Scientist: A tryptophan on one of the target's strands is the landmark of this site on 8-oxo-dGTP diphosphatase from Lactobacillaceae.

The target sequence is: MADEQNDIVIRQATRDFKLRVTGVLLDAAGNIAVNTAPQQDCVFLPGGKVKFGETSQAAIVREFIEELGIIVRAERLLAVTENLFSIAEKQVTEIGMTWLVTRVNQTQWGARDGWEQAVIWRSPTALDDLKPVVLQPVLRDLPLQPVHLMYHQK

The starting minibinder, 88 residues long, is: MVLVFLIEEEGGPILIIYIKIDKDNEEEVVKEAMDFLDEIMEEQKDDPDVQELAEEAKKEIEEMFKDVKRLFGDGGSGKYLLILRRRR

Predicted complex (target, then binder):
Amino acid sequence: MADEQNDIVIRQATRDFKLRVTGVLLDAAGNIAVNTAPQQDCVFLPGGKVKFGETSQAAIVREFIEELGIIVRAERLLAVTENLFSIAEKQVTEIGMTWLVTRVNQTQWGARDGWEQAVIWRSPTALDDLKPVVLQPVLRDLPLQPVHLMYHQK
Amino acid sequence: MVLVFLIEEEGGPILIIYIKIDKDNEEEVVKEAMDFLDEIMEEQKDDPDVQELAEEAKKEIEEMFKDVKRLFGDGGSGKYLLILRRRR
Repeated sequence: MADEQNDIVIRQATRDFKLRVTGVLLDAAGNIAVNTAPQQDCVFLPGGKVKFGETSQAAIVREFIEELGIIVRAERLLAVTENLFSIAEKQVTEIGMTWLVTRVNQTQWGARDGWEQAVIWRSPTALDDLKPVVLQPVLRDLPLQPVHLMYHQK
Repeated sequence: MVLVFLIEEEGGPILIIYIKIDKDNEEEVVKEAMDFLDEIMEEQKDDPDVQELAEEAKKEIEEMFKDVKRLFGDGGSGKYLLILRRRR
């Protein structure tokens, strides 16, 4: 069964909806793991789409296994974002759930060596190119309680 | 590809297996998973909780891929995540 068929998404000719989870993973210096996309000049938190039948907490654990080959614990929810934007003449509504995560102490077989070098580590104060932009203040000062953020890019 | 994780927690060990099947590699990936579980059982031979989890994992992997291959043929793909821990 193709994995993308279970994503919680709606795709139409001029409109998309996505439910996405992302994770904030810190190194010992307090830098944040981020990724780039080949067709974008921005960075974003590791994560992916939530699937039918899984919580956002389960989804972020699964996404870190799939993308980075590591086990994380979802410590607490930091933010829920409503992000409305356009890309390539499509209007996108994206609901994002951002979790603080920590790597679990683990022994592994089949390990992906060099996972730490496969992501970019950024100071919380050097995230001016991070999308969605509303998360930038959250990452500079992690909240104690989840925040709800809304962004409408025209 | 196959990743196997052994995590030690207050409630006992947790065994996590991630298996990604790409076209035409199911038999190799399943064999690799079984080989990793055999390595775990040898390295942890004095831990009966780990032994039980690894044997349960082998049984679940056998059942998981016995019928899926027949239904989807050799060209199937998929991602499989198995999480095992002892009940208290």

How do they meet?

Colleague: The structures and binding effects are all computed rather than measured, and may be mistaken. The binder's first strand pairs with the target's backbone at Thr107 and Trp109, and its first helix leans on that tryptophan. Binder Phe5, Ile7, Ile16 and Tyr18 cover a hydrophobic patch around target Ile65 and Ile71.

Scientist: What happens with the binder replacements Ile7→Gln, in the first strand, and Glu43→Leu, in the first helix?

Colleague: They are predicted to weaken binding, so the start remains the incumbent, our best design so far. Ile7 lies against target Ile71 and Val104, while Glu43 grazes Trp109. The variant cannot be placed reliably, but a polar amide may suit those aliphatic neighbours poorly.

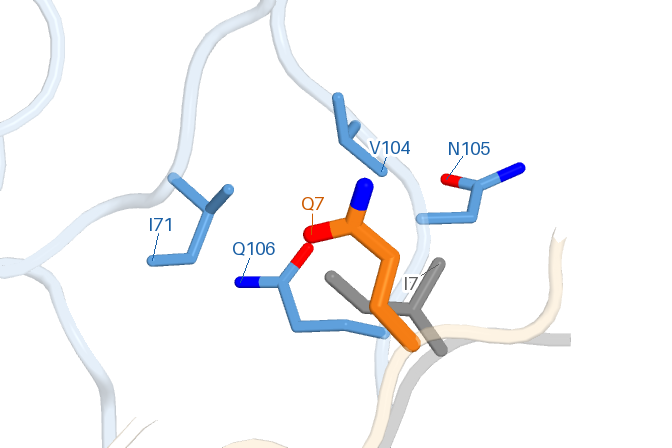
Ile7→Gln near target Ile71 and Val104, with the old side chain gray, the new one orange and target residues blue. Here and below, any dashes link polar atoms that lie close in one sampled model; the text goes by what most predictions agree on, which may be fewer bonds.

Scientist: And Glu43→Leu with Ser77→Phe, in a loop?

Colleague: Predicted binding is about unchanged, and neither is kept. Leucine skims target Trp109 as glutamate does, and position 77 makes no lasting contact either way. This points to Gln7 as the likelier problem in the previous step.

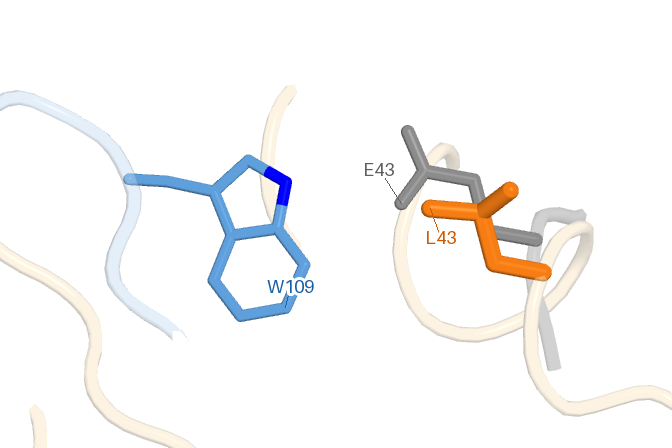
Glu43→Leu beside target Trp109.

Scientist: What about Ile40→Met in the first helix and Gly73→Asn in a loop?

Colleague: This pair is predicted to strengthen binding and becomes the incumbent. Met40 retains isoleucine's contact with target Trp109, while binder Glu39 and Glu43 now settle against that residue, Glu43 with a hydrogen bond. Flexible methionine may let the helix fit better, though Asn73 could contribute without steadily touching the target.

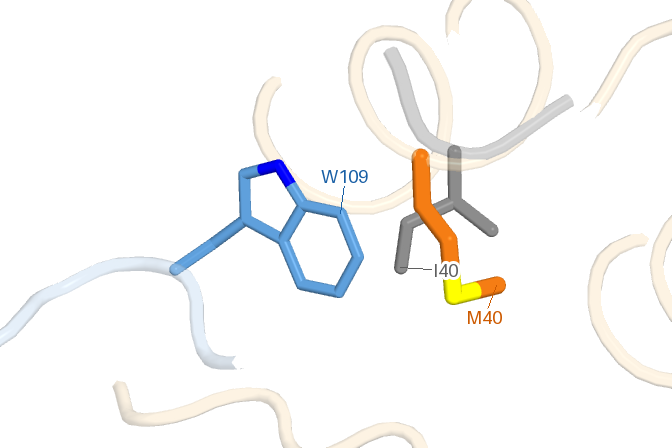
Ile40→Met beside target Trp109.

Scientist: Next come Leu3→Asn and Phe5→Trp in the first strand, Tyr18→Phe in the second, and Phe36→Thr in the first helix.

Colleague: Together they are predicted to strengthen binding, and all carry forward. Asn3 gives up leucine's contacts with target Gly69 and Arg112 but hydrogen-bonds to Gln108 and the Ala111 backbone. Trp5 and Phe18 keep their predecessors' contacts and, like Asn3 and binder Met1, reach target Trp115. Thr36 holds Trp109 but leaves Gly110. Binder Val2 extends the strand pairing to Ala111, while Lys79 loses a salt bridge to target Glu66. The new hydrogen bonds and cover for Trp115 plausibly help, but no replacement is isolated.

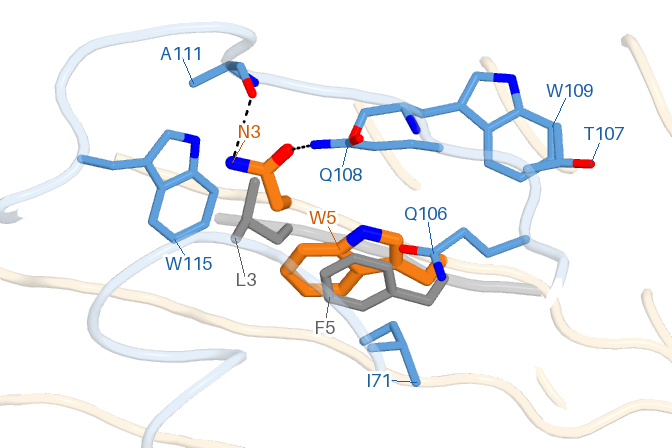
Phe5→Trp and Leu3→Asn among target Ile71, Gln108, Ala111 and Trp115.

Scientist: How do Met1→Gln and Glu43→Asp fare with Lys79→Tyr and Leu81→Phe, both in the third strand?

Colleague: They are predicted to weaken binding greatly and are dropped. In the incumbent, Met1 meets target Trp115, Glu43 bonds to Trp109, Lys79 pairs with Glu67 and Glu116, and Leu81 rests on Arg62 and Ile65. No dependable arrangement emerges for the variant; lost charge pairing is one possible cause.

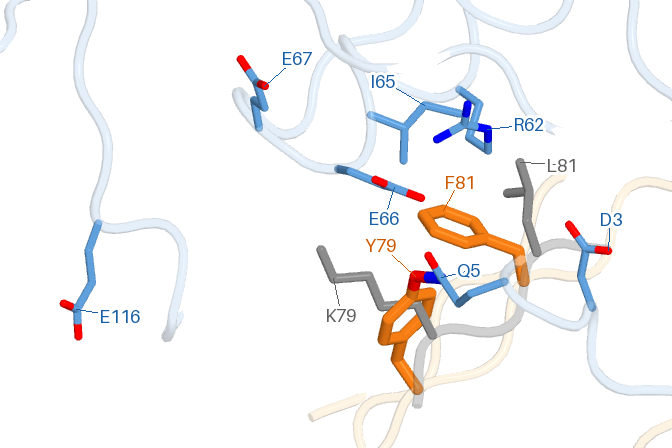
Lys79→Tyr and Leu81→Phe near target Arg62, Ile65, Glu67 and Glu116.

Scientist: Suppose the step is Val2→Ala, Asn3→Gly, Glu39→Arg and Lys79→Glu.

Colleague: A large weakening is predicted, so the incumbent stays. Ala2 preserves the backbone bond, but Gly3 loses asparagine's hydrogen bonds and Arg39 leaves target Trp109. Glu79 trades salt bridges for a position near target Asp3 and Glu66, where like charges probably repel.

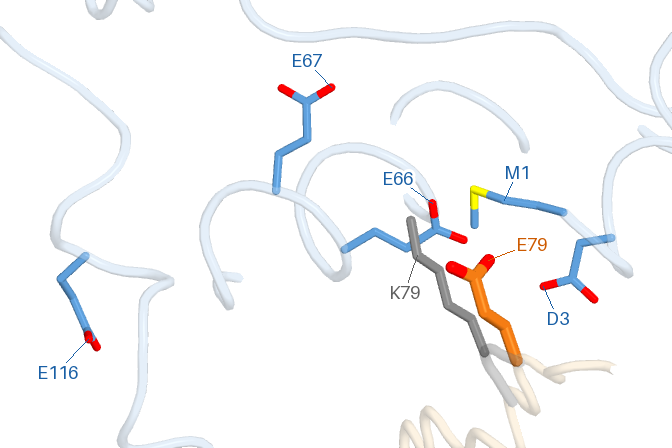
Lys79→Glu among target Asp3, Glu66, Glu67 and Glu116.

Scientist: What of Val2→Ile, Glu9→Asp, Met40→Asp and Glu43→Ala?

Colleague: That set is predicted to weaken binding sharply and is discarded. Its placement is uncertain, so I can only reason from the old contacts. Shortening first-strand Glu9 may strain its salt bridge to target Arg73. Beside target Trp109, Asp40 puts charge where a hydrophobic group sits, and Ala43 cannot supply glutamate's hydrogen bond.

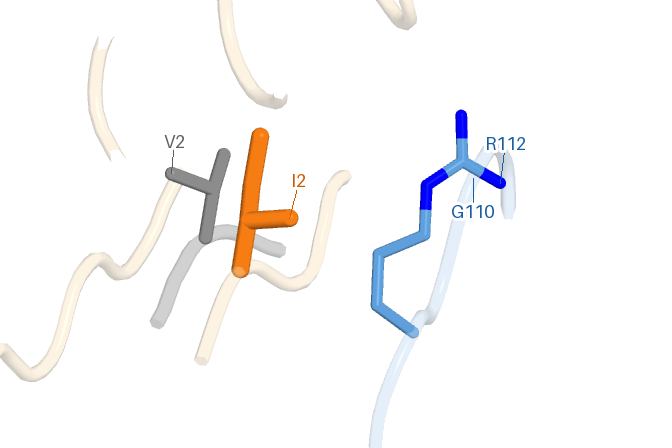
Val2→Ile near target Gly110 and Arg112.

Scientist: And Ile21→Phe in the second strand, with Met64→Ala in the second helix?

Colleague: Binding is predicted to stay much the same, and the incumbent stands. Neither position steadily touches the target, before or after. Binder Lys79 switches from target Glu67 and Glu116 to Glu66, with no evident net benefit.

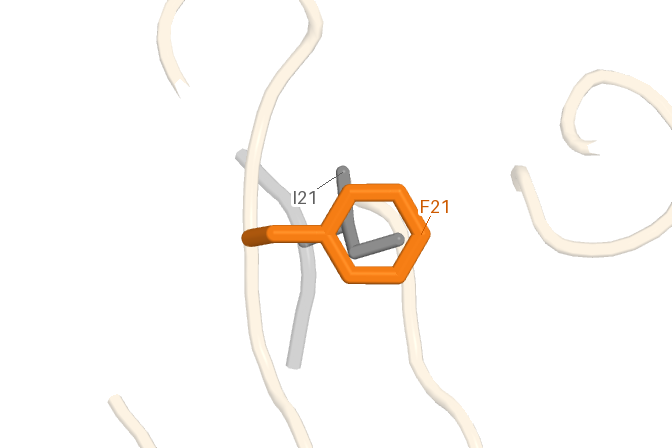
Ile21→Phe, with no target residue close enough to draw.

Scientist: What if Ile21→Phe comes with Gly12→Leu, also in the second strand?

Colleague: Now binding is predicted to strengthen, and both join the incumbent. Neither position has a steady target partner, so direct contacts don't explain it. Binder Lys79 now bridges to target Asp3 and Glu66 instead of Glu67, and binder Lys20 loses Glu116. The previous step hints that Leu12 matters, but it never appears without Phe21.

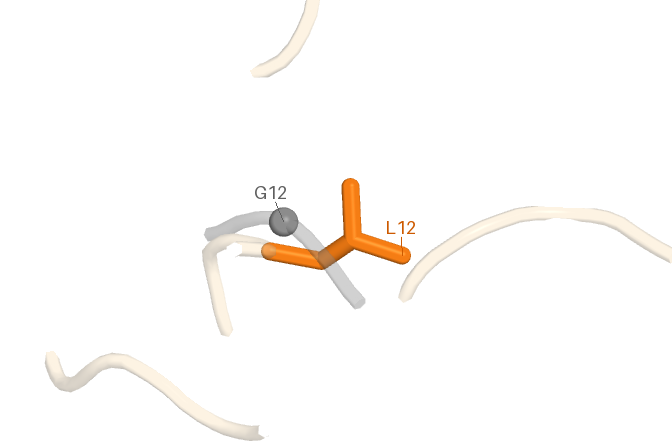
Gly12→Leu, with no target residue within drawing range.

Scientist: Take Phe18→Met and Glu39→His.

Colleague: These are predicted to weaken binding and are left behind. His39 still lies against target Trp109, but Met18 keeps only Glu66, losing Ile65 and Trp115. A broad ring seems to span those hydrophobic residues better than a thin chain.

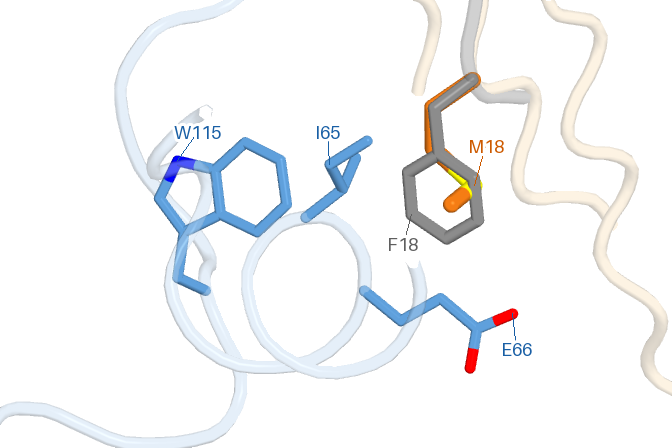
Phe18→Met beside target Ile65, Glu66 and Trp115.

Scientist: How about Gln44→Ile in the first helix, plus Lys79→Ser?

Colleague: Weaker binding is predicted, so neither stays. Position 44 touches target Trp109 with either side chain. Short, neutral Ser79 only brushes target Asp3, and losing lysine's salt bridges to Asp3 and Glu66 is the likelier cost.

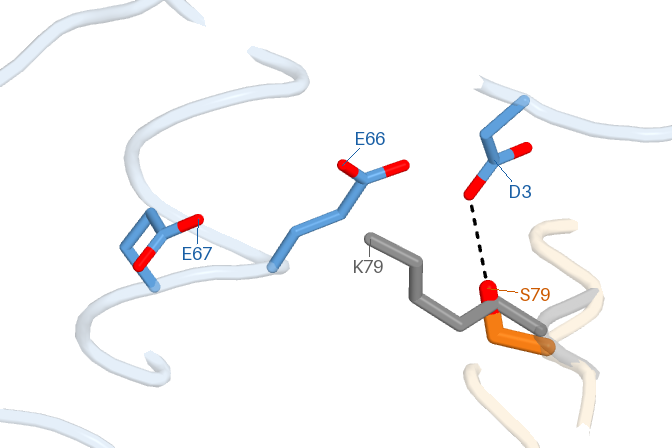
Lys79→Ser near target Asp3, Glu66 and Glu67.

Scientist: What do Asn3→Glu and Glu43→Lys do?

Colleague: They are predicted to weaken binding severely and are rejected. Glu3 loses the hydrogen bonds to target Gln108 and Ala111, and binder Val2 loses its backbone pairing. Lys43 scarcely reaches Trp109. Hydrogen-bond roles may explain this: asparagine's side chain donates and accepts, glutamate's only accepts, and charged lysine cannot accept from an indole NH.

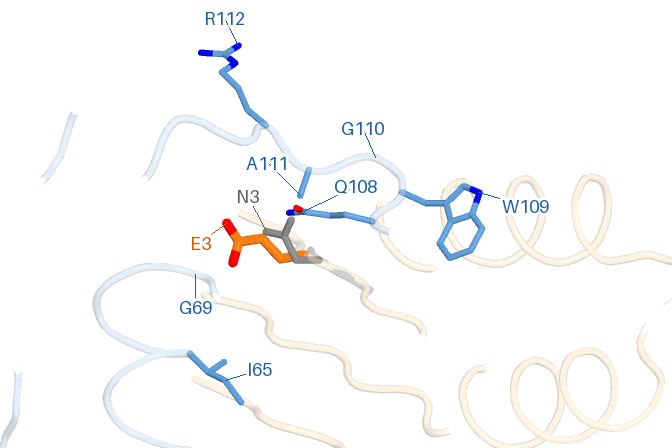
Asn3→Glu near target Gln108, Ala111 and Arg112.

Scientist: Then Leu6→Val in the first strand and Lys20→Arg in the second?

Colleague: The pair is predicted to weaken binding, leaving the incumbent in place. Val6 preserves the backbone bond to target Thr107 and the contact with Trp109. Arg20, unlike lysine, bonds to the target's Gly114 backbone and pairs with Glu116, while binder Lys79 loses Asp3. The contacts offer no clear explanation; added interactions need not mean a gain.

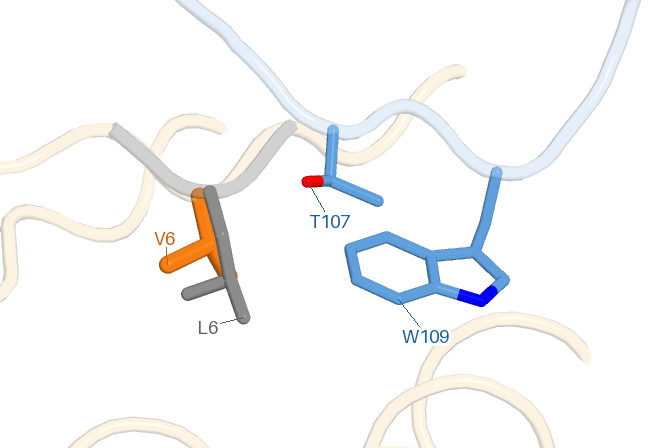
Leu6→Val beside target Thr107 and Trp109.

Scientist: Consider Ile7→Leu, Glu39→Lys, Glu43→Gly and Lys79→Tyr.

Colleague: Binding is predicted to weaken greatly, and none is adopted. There is no trustworthy bound structure to inspect. The step removes both glutamates around target Trp109 and the lysine that pairs with Asp3 and Glu66, and glycine may also loosen the helix.

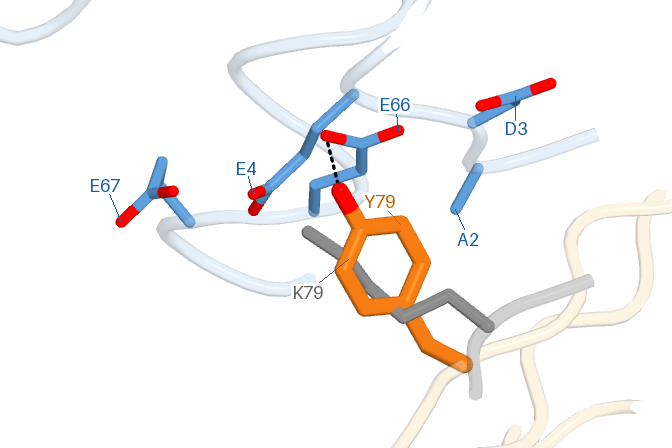
Lys79→Tyr near target Asp3, Glu4, Glu66 and Glu67.

Scientist: What follows from Met1→Tyr, Trp5→His, Ile7→Gln and Gln44→Phe?

Colleague: Much weaker predicted binding, so the incumbent holds. Trp5 and Ile7 normally cover the target's Ile65, Ile71 and Val104 between them. More polar residues probably suit that surface badly, but the new contacts are unresolved, and the other replacements may share the blame.

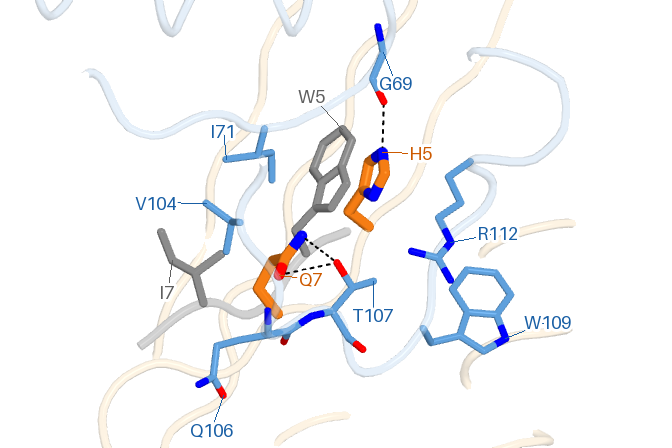
Trp5→His and Ile7→Gln near target Ile71, Val104 and Gln106.

Scientist: And Ile7→Leu, Phe18→Arg, Thr36→Arg and Glu43→Ser?

Colleague: This step is predicted to weaken binding substantially and is set aside. Leu7 loses target Val104, and Ser43 loses the bond to Trp109, although Arg36 still touches that residue. Arg18 bonds to the backbone of target Ile65 and Glu66 but leaves Trp115, as do binder Met1 and Asn3. The new polar bonds apparently cannot repay those losses.

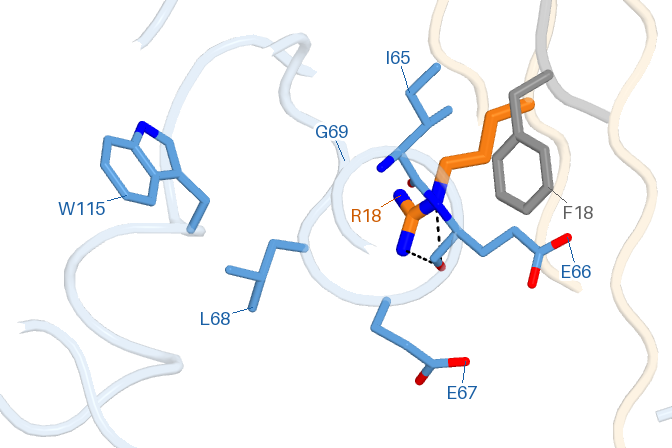
Phe18→Arg near target Ile65, Glu66, Gly69 and Trp115.

Scientist: What about Trp5→His with Ile7→Met?

Colleague: They are predicted to weaken binding by a wide margin, and neither is kept. His5 retains target Ile71, Gln106 and Gln108 but loses Ile65, Gly69 and Trp115, while Met7 retains only Val104. Binder Met1, Asn3 and Phe18 also lose Trp115, suggesting that these contacts depend on one another.

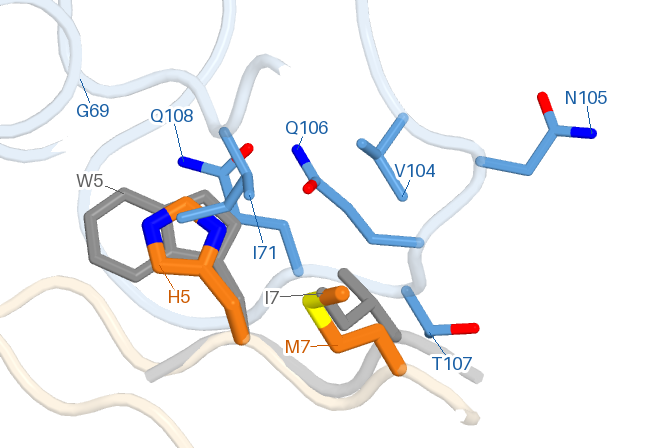
Trp5→His and Ile7→Met near target Ile71, Val104, Gln106 and Gln108.

Scientist: How does Val4→Phe, in the first strand, fare with Gln44→Glu?

Colleague: The prediction is a steep weakening of binding, so both are dropped. Each still touches target Trp109, and Phe4 keeps the backbone bond. Yet binder Met1, Asn3 and Phe18 lose target Trp115, even as Trp5 gains a bond to Gln108. Extra bulk may shift the strand, though the added charge could also matter.

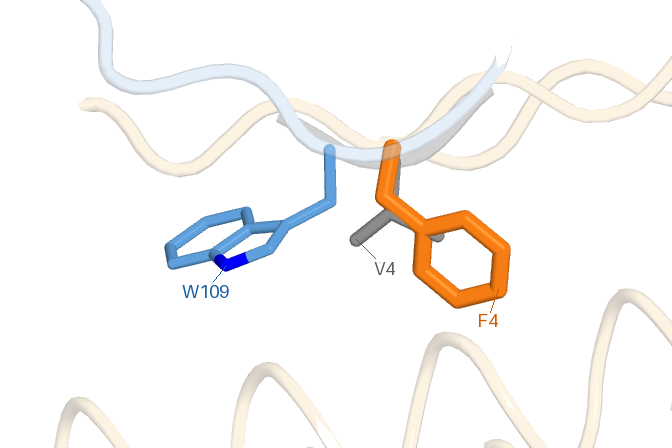
Val4→Phe beside target Trp109.

Scientist: Which design comes out best overall?

Colleague: The incumbent carrying Leu3→Asn, Phe5→Trp, Gly12→Leu, Tyr18→Phe, Ile21→Phe, Phe36→Thr, Ile40→Met and Gly73→Asn. It is predicted to bind far better than the start, with a confidently modelled interface.

Its sequence is: MVNVWLIEEEGLPILIIFIKFDKDNEEEVVKEAMDTLDEMMEEQKDDPDVQELAEEAKKEIEEMFKDVKRLFNDGGSGKYLLILRRRR

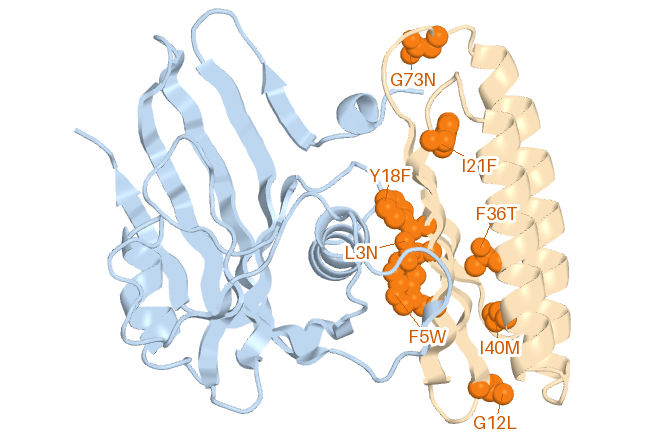
The whole final complex, with the target pale blue, the binder pale orange and side chains that differ from the start as orange spheres.

Scientist: So what does this target want from a binder?

Colleague: The predictions favor a strand whose positions 2, 4 and 6 pair with the backbone of target Ala111, Trp109 and Thr107, with Asn3 adding hydrogen bonds. They favor aromatic Trp5 and Phe18 and branched Ile7 across target Ile65, Ile71, Val104 and Trp115. Against Trp109 they favor compact Val4, hydrophobic Met40 and an acceptor such as Glu43, and near the target's acidic residues, positive Lys79.

Because replacements come in groups, these individual preferences are inferences. They argue against polar residues at binder position 7, a smaller polar ring at 5, losing the ring at 18, extra bulk at 4, a neutral or acidic residue at 79, and changes that uncover target Trp115.